The target is a DUF2642 domain-containing protein from Bacillus.

Target sequence: MSNEQVNLFSIIDAYVYQSFSSIIGEMVVVQTTQGSLRGVLKTVMPDHLVVEISNRPFYIRTTEVVWVSPE

Starting antibody Fv, numbered sequentially along each chain: VH: QVQLQESGPGLVKPSETLSLTCSISGVSIDGYLLSWIRQSPGKGLEWIGYILGSGGTKYNPSLKSRLTISVDTSKNQFSLKITSVTAADTAVYYCASDSIFDDDYPNYWGQGTPVTVSS VL: EIVLTQSPATLSVSPGGRASLSCRASQSVEDFLSWYQQKPGQAPRLVIYGASKRATDISPRFSGSRSGTDFNLTISRMQSGDFAVYFCQQTFQNPETFGQGTKLEIK

Modelled complex:
């Protein structure tokens, strides 16, 4: 994916997107505004993450993500 | 050893509320996705819904208007309520748990408890 | 709602033989498909999750596979404890759904 496809209007957004993309496939903890979730980071999109939790896809809006930490 | 056990009345009158509790031993409920499933000869296995230890719920749309799943972490229990029951709610009810923190995906089921809806 | 259609309804296999059970989803469930074993009077037991990953303490004689919306469970070198009813379950979309089951019986 090229940097142009990230649709970057903010340097912070570019770094966040790049960091999430580098850990696709890993077990992560996702801190959301509503609580913490743990699962495999499956997909990173500009508007949401997909995390596989207990053999189920969870779609988490990026606006609700506080941080993501690989295990 | 993780064990789940359903408890509650086996006979419920029509129009009343079916209420079941699942007790979990051996682990803390917090790290689990907690499900209710029922099984009957007419419908086979039917997913009722789940609750995360953090409190988020998902319900089968066919039951949603009559359904409450809740968790009590201090007792390490979660519960099922189905209001306004009919004969169609007669089934064996199972509780089940899926780990959300182990990489080998532990899955546990209770033994099942039969519930009959009858006058 | 996603319908899971299992075939055959009943499959007869000799001890030591090989069984192949099919589950077809009415639309894509990606790899969010599990297989359960259920013996009379018992709760279902998870055998395969994620279409192909074996659950804890499940013999490598059990193998799961996916081709599009078609899923298979294969059991090699059938043992007496493998004769049971098998269900598939999709956990991709609400409501989660189960197949109607395949009875695997001794020939």

Every structure and outcome here is computed, and none comes from a measurement.

## Candidate 1

Replacing VH Leu33 with Gln in CDR-H1 gives a far poorer predicted binder. The leucine rests against target Ser54 and Arg56, while the variant cannot be placed reliably on the target. A polar amide may be a poor substitute for that hydrophobic packing. The starting design remains the current lead.

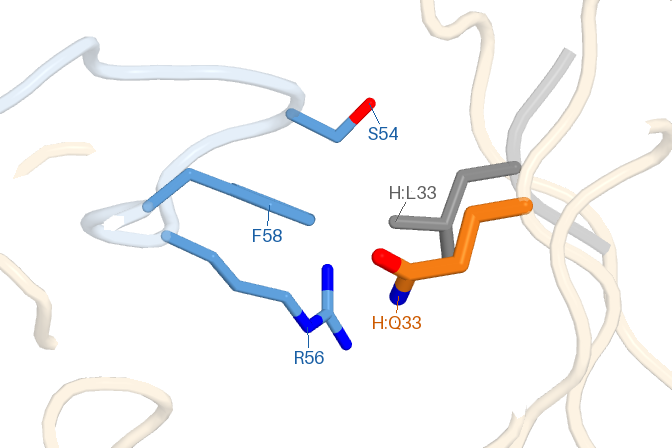
VH Leu33 to Gln, with the old side chain gray, the new one orange, and target Ser54, Arg56 and Phe58 blue. Here and below, any dashes link polar atoms that lie close in one sampled model; the description keeps to bonds found in a majority of the models.

## Candidate 2

With VL Phe32 to Tyr in CDR-L1, predicted binding is stronger, and this becomes the current lead. Both rings lie against target Glu52, Asn55, Arg56 and Pro57, while VL Ser34 and Thr91 each lose a hydrogen bond to target Asn55. The added hydroxyl may suit these polar surroundings, but the contacts do not explain the gain.

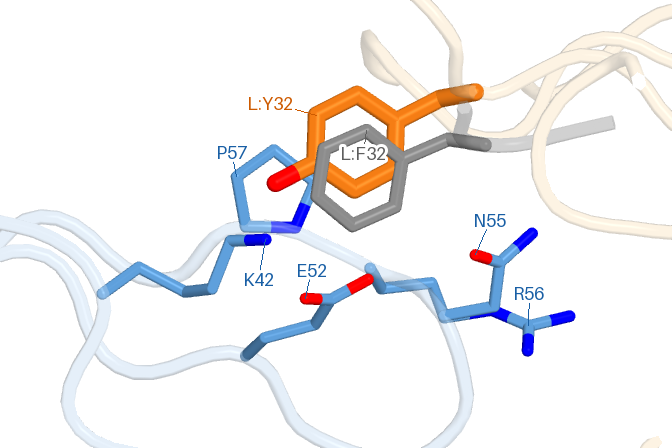
VL Phe32 to Tyr beside target Glu52, Asn55, Arg56 and Pro57.

## Candidate 3

VH Ile100 to Asp in CDR-H3 leaves predicted binding about the same and is not kept. Packing against target Arg38 and Ile53 gives way to contact with Met27 and Ser54, including a hydrogen bond to the latter's backbone. The exchange appears roughly even.

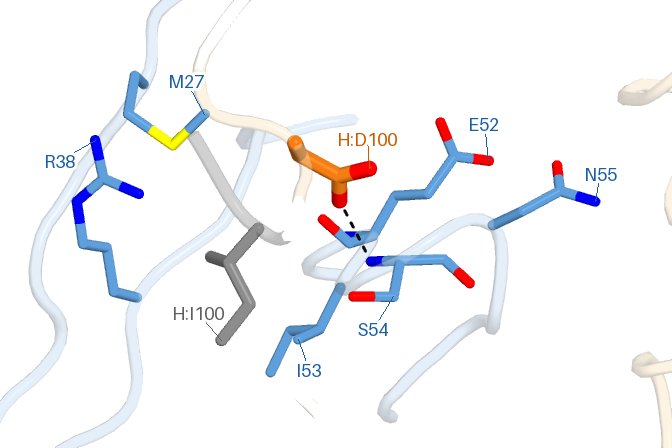
VH Ile100 to Asp with target Met27, Arg38, Ile53 and Ser54.

## Candidate 4

VH Gly56 to Ile in CDR-H2 makes little difference to predicted binding. Glycine has no consistent partner, whereas isoleucine reaches target Gly35 and Leu37, and VH Leu52 picks up target Ile53. The extra packing brings no clear benefit, so the current lead stands.

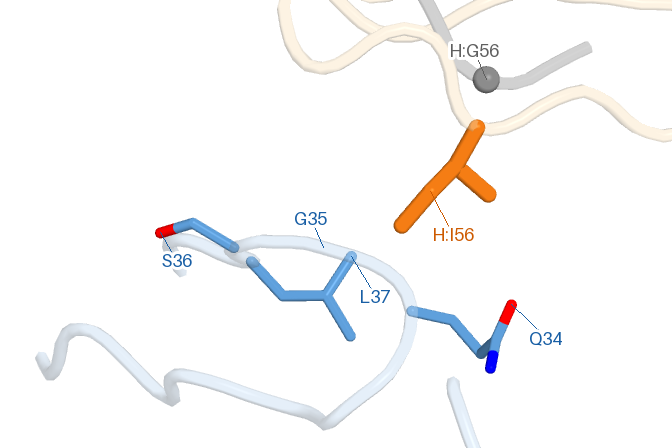
VH Gly56 to Ile near target Gly35, Ser36 and Leu37.

## Candidate 5

Changing VL Tyr32 to Arg makes predicted binding much weaker. Arginine forms a salt bridge with target Glu52 but loses the ring's packing against Glu52 and Arg56. VH Phe101 also leaves target Arg38. A charge pair probably cannot replace the broad aromatic surface, especially with positive target Arg56 nearby. Tyrosine stays.

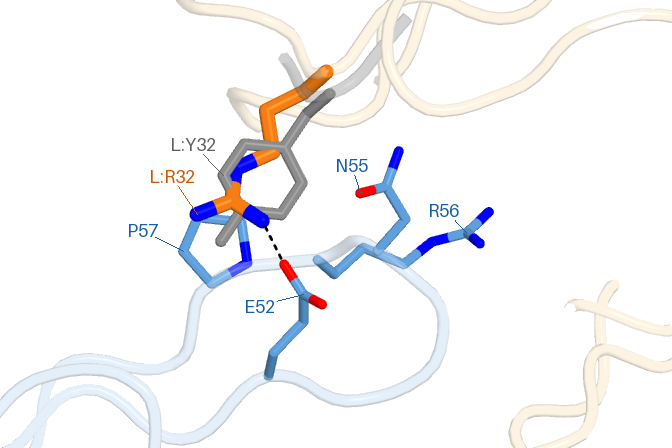
VL Tyr32 to Arg beside target Glu52, Asn55, Arg56 and Pro57.

## Candidate 6

Together, VH Gly56 to Ile, VH Ser99 to Gly and VH Ile100 to Asp give a better predicted binder, which becomes the current lead. VH Ile56 meets target Leu37, and VH Leu52 gains target Ile53. In CDR-H3, VH Gly99 only grazes target Ser54, where serine made a backbone hydrogen bond. VH Asp100 trades target Arg38 and Ile53 for Ser54 and sits near the like charge of Glu52, while VH Phe101 loses target Arg38.

Glycine might let the loop settle differently, but it is never tested alone. The other two replacements are neutral separately, so the credit belongs to the combination.

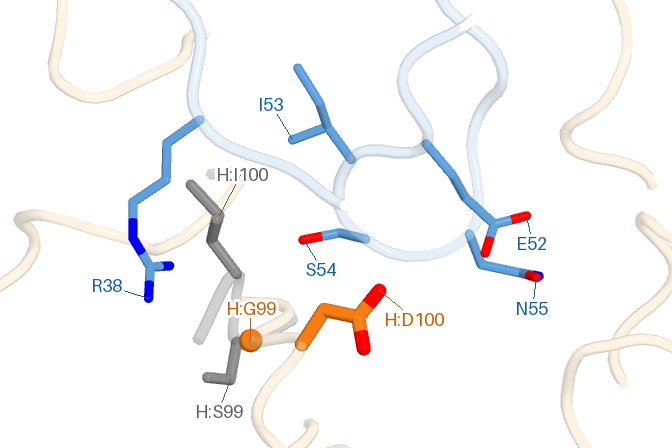
VH Ile100 to Asp and VH Ser99 to Gly with target Arg38, Glu52, Ile53 and Ser54.

## Candidate 7

Predicted binding holds about level after VH Tyr105 to Leu in CDR-H3. Leucine keeps the packing against target Ser54 and Asn55 but cannot make tyrosine's hydrogen bond to the Ser54 backbone, and VH Tyr50 loses touch with target Arg56. That hydrogen bond seems dispensable. The current lead is unchanged.

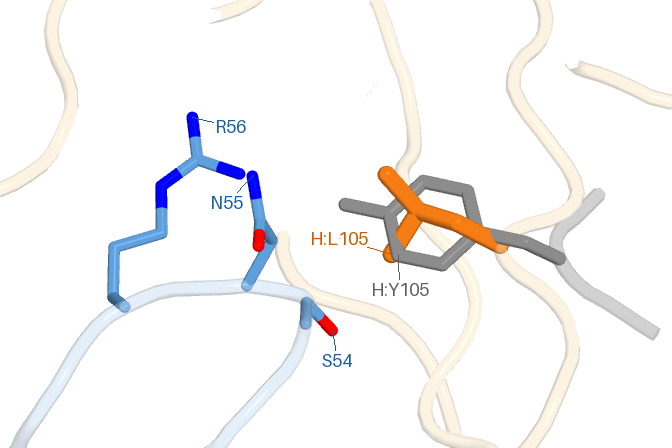
VH Tyr105 to Leu beside target Ser54, Asn55 and Arg56.

## Candidate 8

VH Asp30 to Ser, VH Asp100 to Ile and VL Tyr32 to Phe produce a poorer predicted binder and are dropped. VH position 30, in CDR-H1, has no lasting contact either way. VH Ile100 regains target Arg38 and Ile53, and VH Phe101 reaches target Met27. VL Phe32 keeps the ring contacts but lacks the hydrogen bond that tyrosine makes to target Glu52 in the current lead. That loss may contribute, consistent with candidate 2.

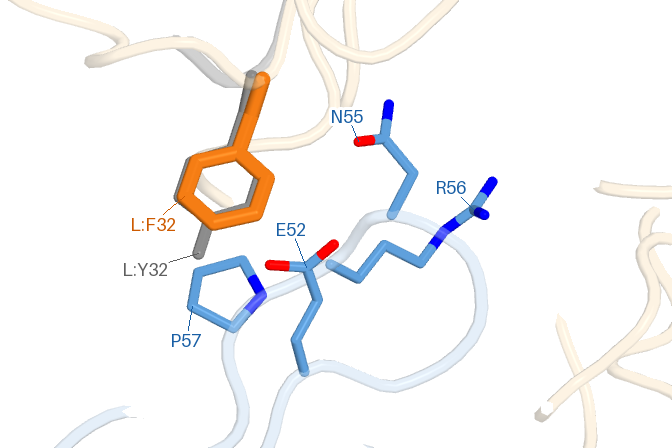
VL Tyr32 to Phe with target Glu52, Asn55, Arg56 and Pro57.

## Candidate 9

With VH Asp98 to Gln, VL Tyr32 to Val and VL Thr91 to Arg, predicted binding is far weaker, and no dependable complex emerges. In the current lead, which stays, VH Asp98 in CDR-H3 forms a salt bridge with target Arg56. VL Thr91 in CDR-L3 touches that arginine and hydrogen-bonds to the target Asn55 backbone. Removing an acid and a ring while adding positive charge plausibly spoils this pocket.

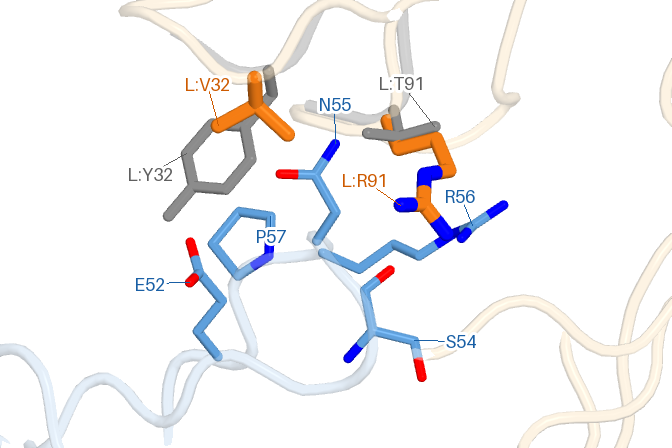
VL Tyr32 to Val and VL Thr91 to Arg, overlaid on the current lead's pose near target Glu52, Asn55 and Arg56.

## Candidate 10

VH Asp100 to Ser, VH Phe101 to Ser and VH Tyr105 to Phe yield a comparable predicted binder and are not carried forward. VH Ser100 hydrogen-bonds to target Arg38 instead of touching Ser54, and neither residue at VH 101 has a steady partner. VH Phe105 keeps tyrosine's packing without its hydrogen bond, while VH Tyr50 loses target Arg56. This part of CDR-H3 looks tolerant.

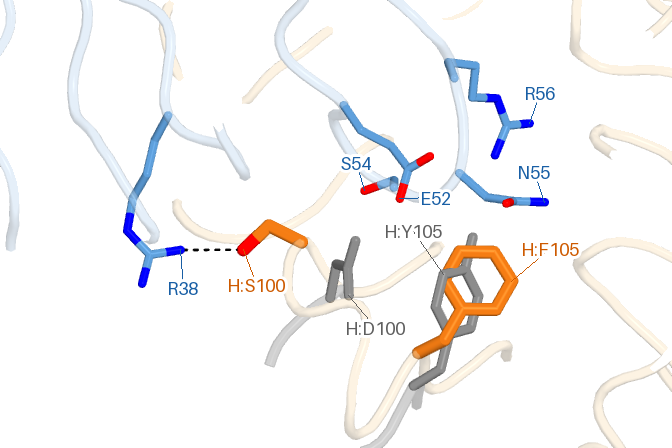
VH Asp100 to Ser and VH Tyr105 to Phe with target Arg38, Ser54 and Asn55.

## Candidate 11

Combining VH Asp98 to Thr, VL Tyr32 to Leu and VL Gly50 to His gives a much poorer predicted binder with no trustworthy placement. The replacements remove an acid that pairs with target Arg56 and the tyrosine that bonds to target Glu52. They also add bulk in CDR-L2, where glycine just brushes target Asn55. Any of these could hurt, and none is kept.

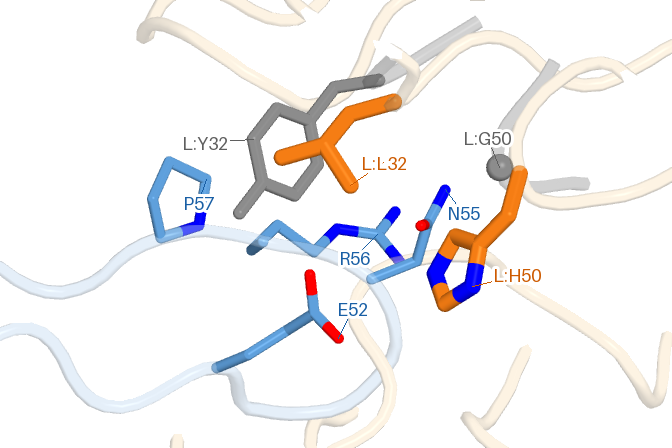
VL Tyr32 to Leu and VL Gly50 to His, overlaid on the current lead's pose near target Glu52, Asn55 and Arg56.

## Candidate 12

After VH Leu33 to Met, VH Tyr105 to Leu and VL Glu96 to Val, predicted binding is far weaker, so the current lead stays. Methionine adds target Phe58 to leucine's contacts, and VH Leu105 still meets target Ser54 and Asn55. However, valine in CDR-L3 cannot keep glutamate's salt bridge to target Arg56, and the bridge from VH Asp98 disappears too. Since the VH 105 replacement is neutral alone, the unpaired arginine is a likelier cause, though methionine may contribute.

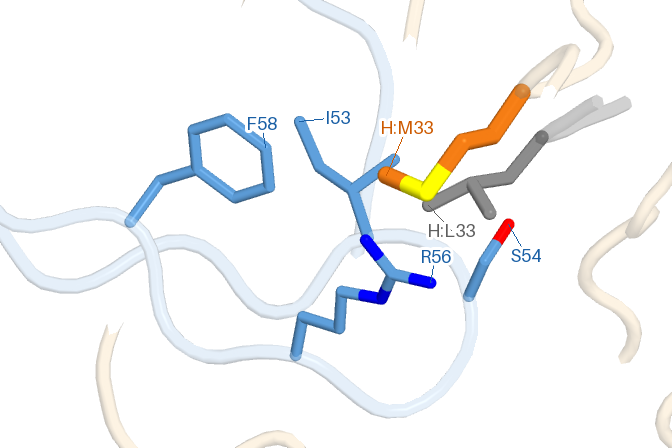
VH Leu33 to Met beside target Ile53, Ser54, Arg56 and Phe58.

## Candidate 13

VH Tyr50 to Ala, VH Leu52 to Tyr and VL Tyr32 to Gly make a far poorer predicted binder, without a convincing bound structure. In the current lead, both CDR-H2 residues touch target Phe58, and VL Tyr32 covers target Glu52 and Asn55 through Pro57. Deleting two rings probably leaves gaps, while the new one may crowd its neighbors. The set is discarded.

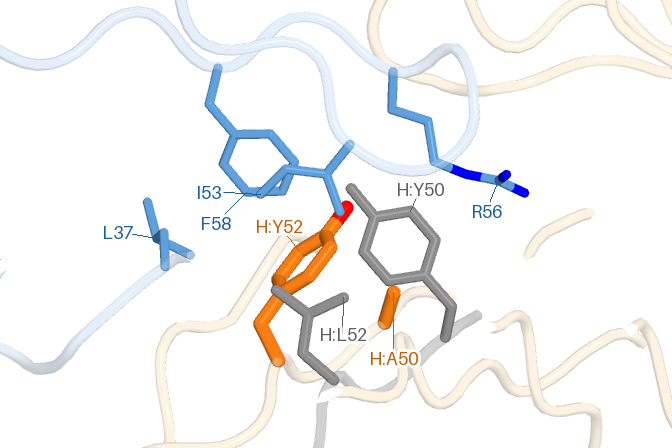
VH Leu52 to Tyr and VH Tyr50 to Ala with target Leu37, Ile53, Arg56 and Phe58.

## Candidate 14

With VH Tyr105 to Phe, VL Tyr32 to Phe and VL Glu96 to Thr, predicted binding is weaker. Both rings keep their packing but lose their hydrogen bonds, to target Ser54 and Glu52 respectively. Threonine hardly reaches target Arg56, so a salt bridge goes as well. Earlier tolerance at VH 105 points toward the VL replacements. The current lead stands.

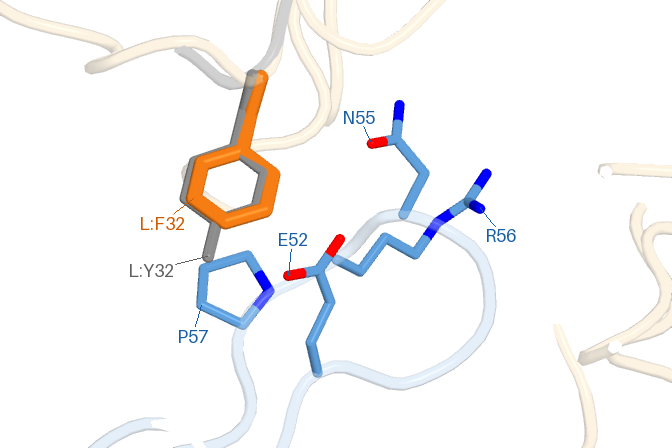
VL Tyr32 to Phe near target Glu52, Asn55, Arg56 and Pro57.

## Candidate 15

VH Gly53 to Gln, VH Tyr105 to Leu and VH Pro106 to His give a better predicted binder, and all are kept. VH 53 in CDR-H2 and VH 106 in CDR-H3 have no stable target contact before or after. VH Leu105 retains only the packing against target Ser54, while VH Asp100 shifts its packing from target Ser54 to Met27. These contacts do not explain the gain, which might reflect altered loop shape.

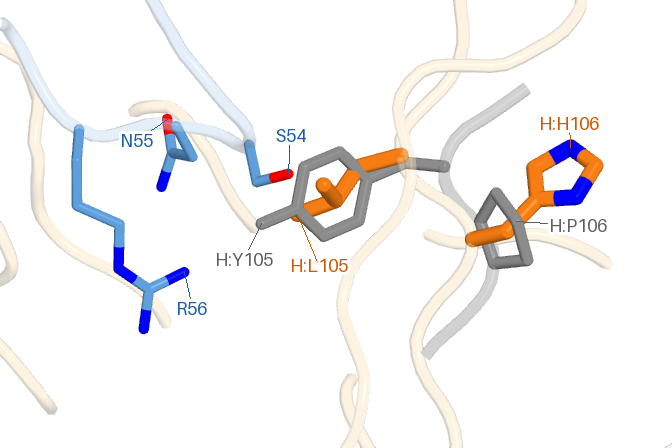
VH Tyr105 to Leu and VH Pro106 to His with target Ser54, Asn55 and Arg56.

## What the predictions favor

Candidate 15 is the best overall, a far better predicted binder than the start, with a moderately confident modelled interface. It carries VL Tyr32 and VH Gln53, Ile56, Gly99, Asp100, Leu105 and His106.

Final sequence: VH: QVQLQESGPGLVKPSETLSLTCSISGVSIDGYLLSWIRQSPGKGLEWIGYILQSGITKYNPSLKSRLTISVDTSKNQFSLKITSVTAADTAVYYCASDGDFDDDLHNYWGQGTPVTVSS VL: EIVLTQSPATLSVSPGGRASLSCRASQSVEDYLSWYQQKPGQAPRLVIYGASKRATDISPRFSGSRSGTDFNLTISRMQSGDFAVYFCQQTFQNPETFGQGTKLEIK

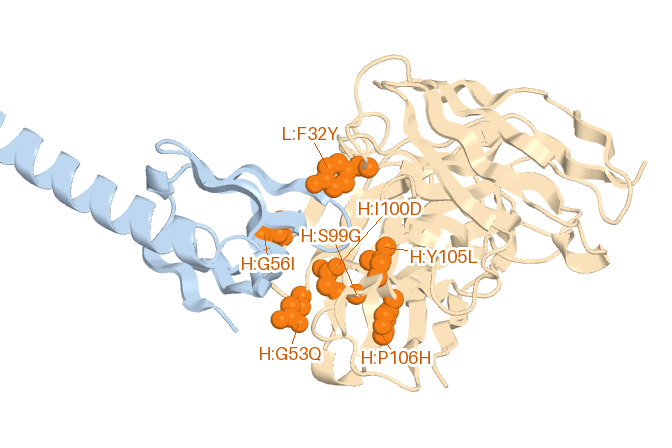
The whole final complex, with the target pale blue, the binder pale orange and side chains that differ from the start as orange spheres.

The predictions favor surrounding target Arg56 with acids at VH 98 and VL 96, a hydrophobic leucine at VH 33 and a small polar threonine at VL 91. VL 32 does best with tyrosine, which offers both a ring and a hydroxyl for target Glu52. VH Tyr50, Leu52 and Ile56 supply hydrophobic cover for target Phe58, Ile53 and Leu37. Of these preferences, only those at VH 33 and VL 32 are established by single replacements.

VH 100, 101 and 105 appear to accept varied side chains, and replacements that are neutral alone can belong to a better combination. The predictions argue against putting a polar amide at VH 33, stripping the rings from VL 32 or VH 50, and removing the acidic partners of target Arg56 or crowding it with positive charge.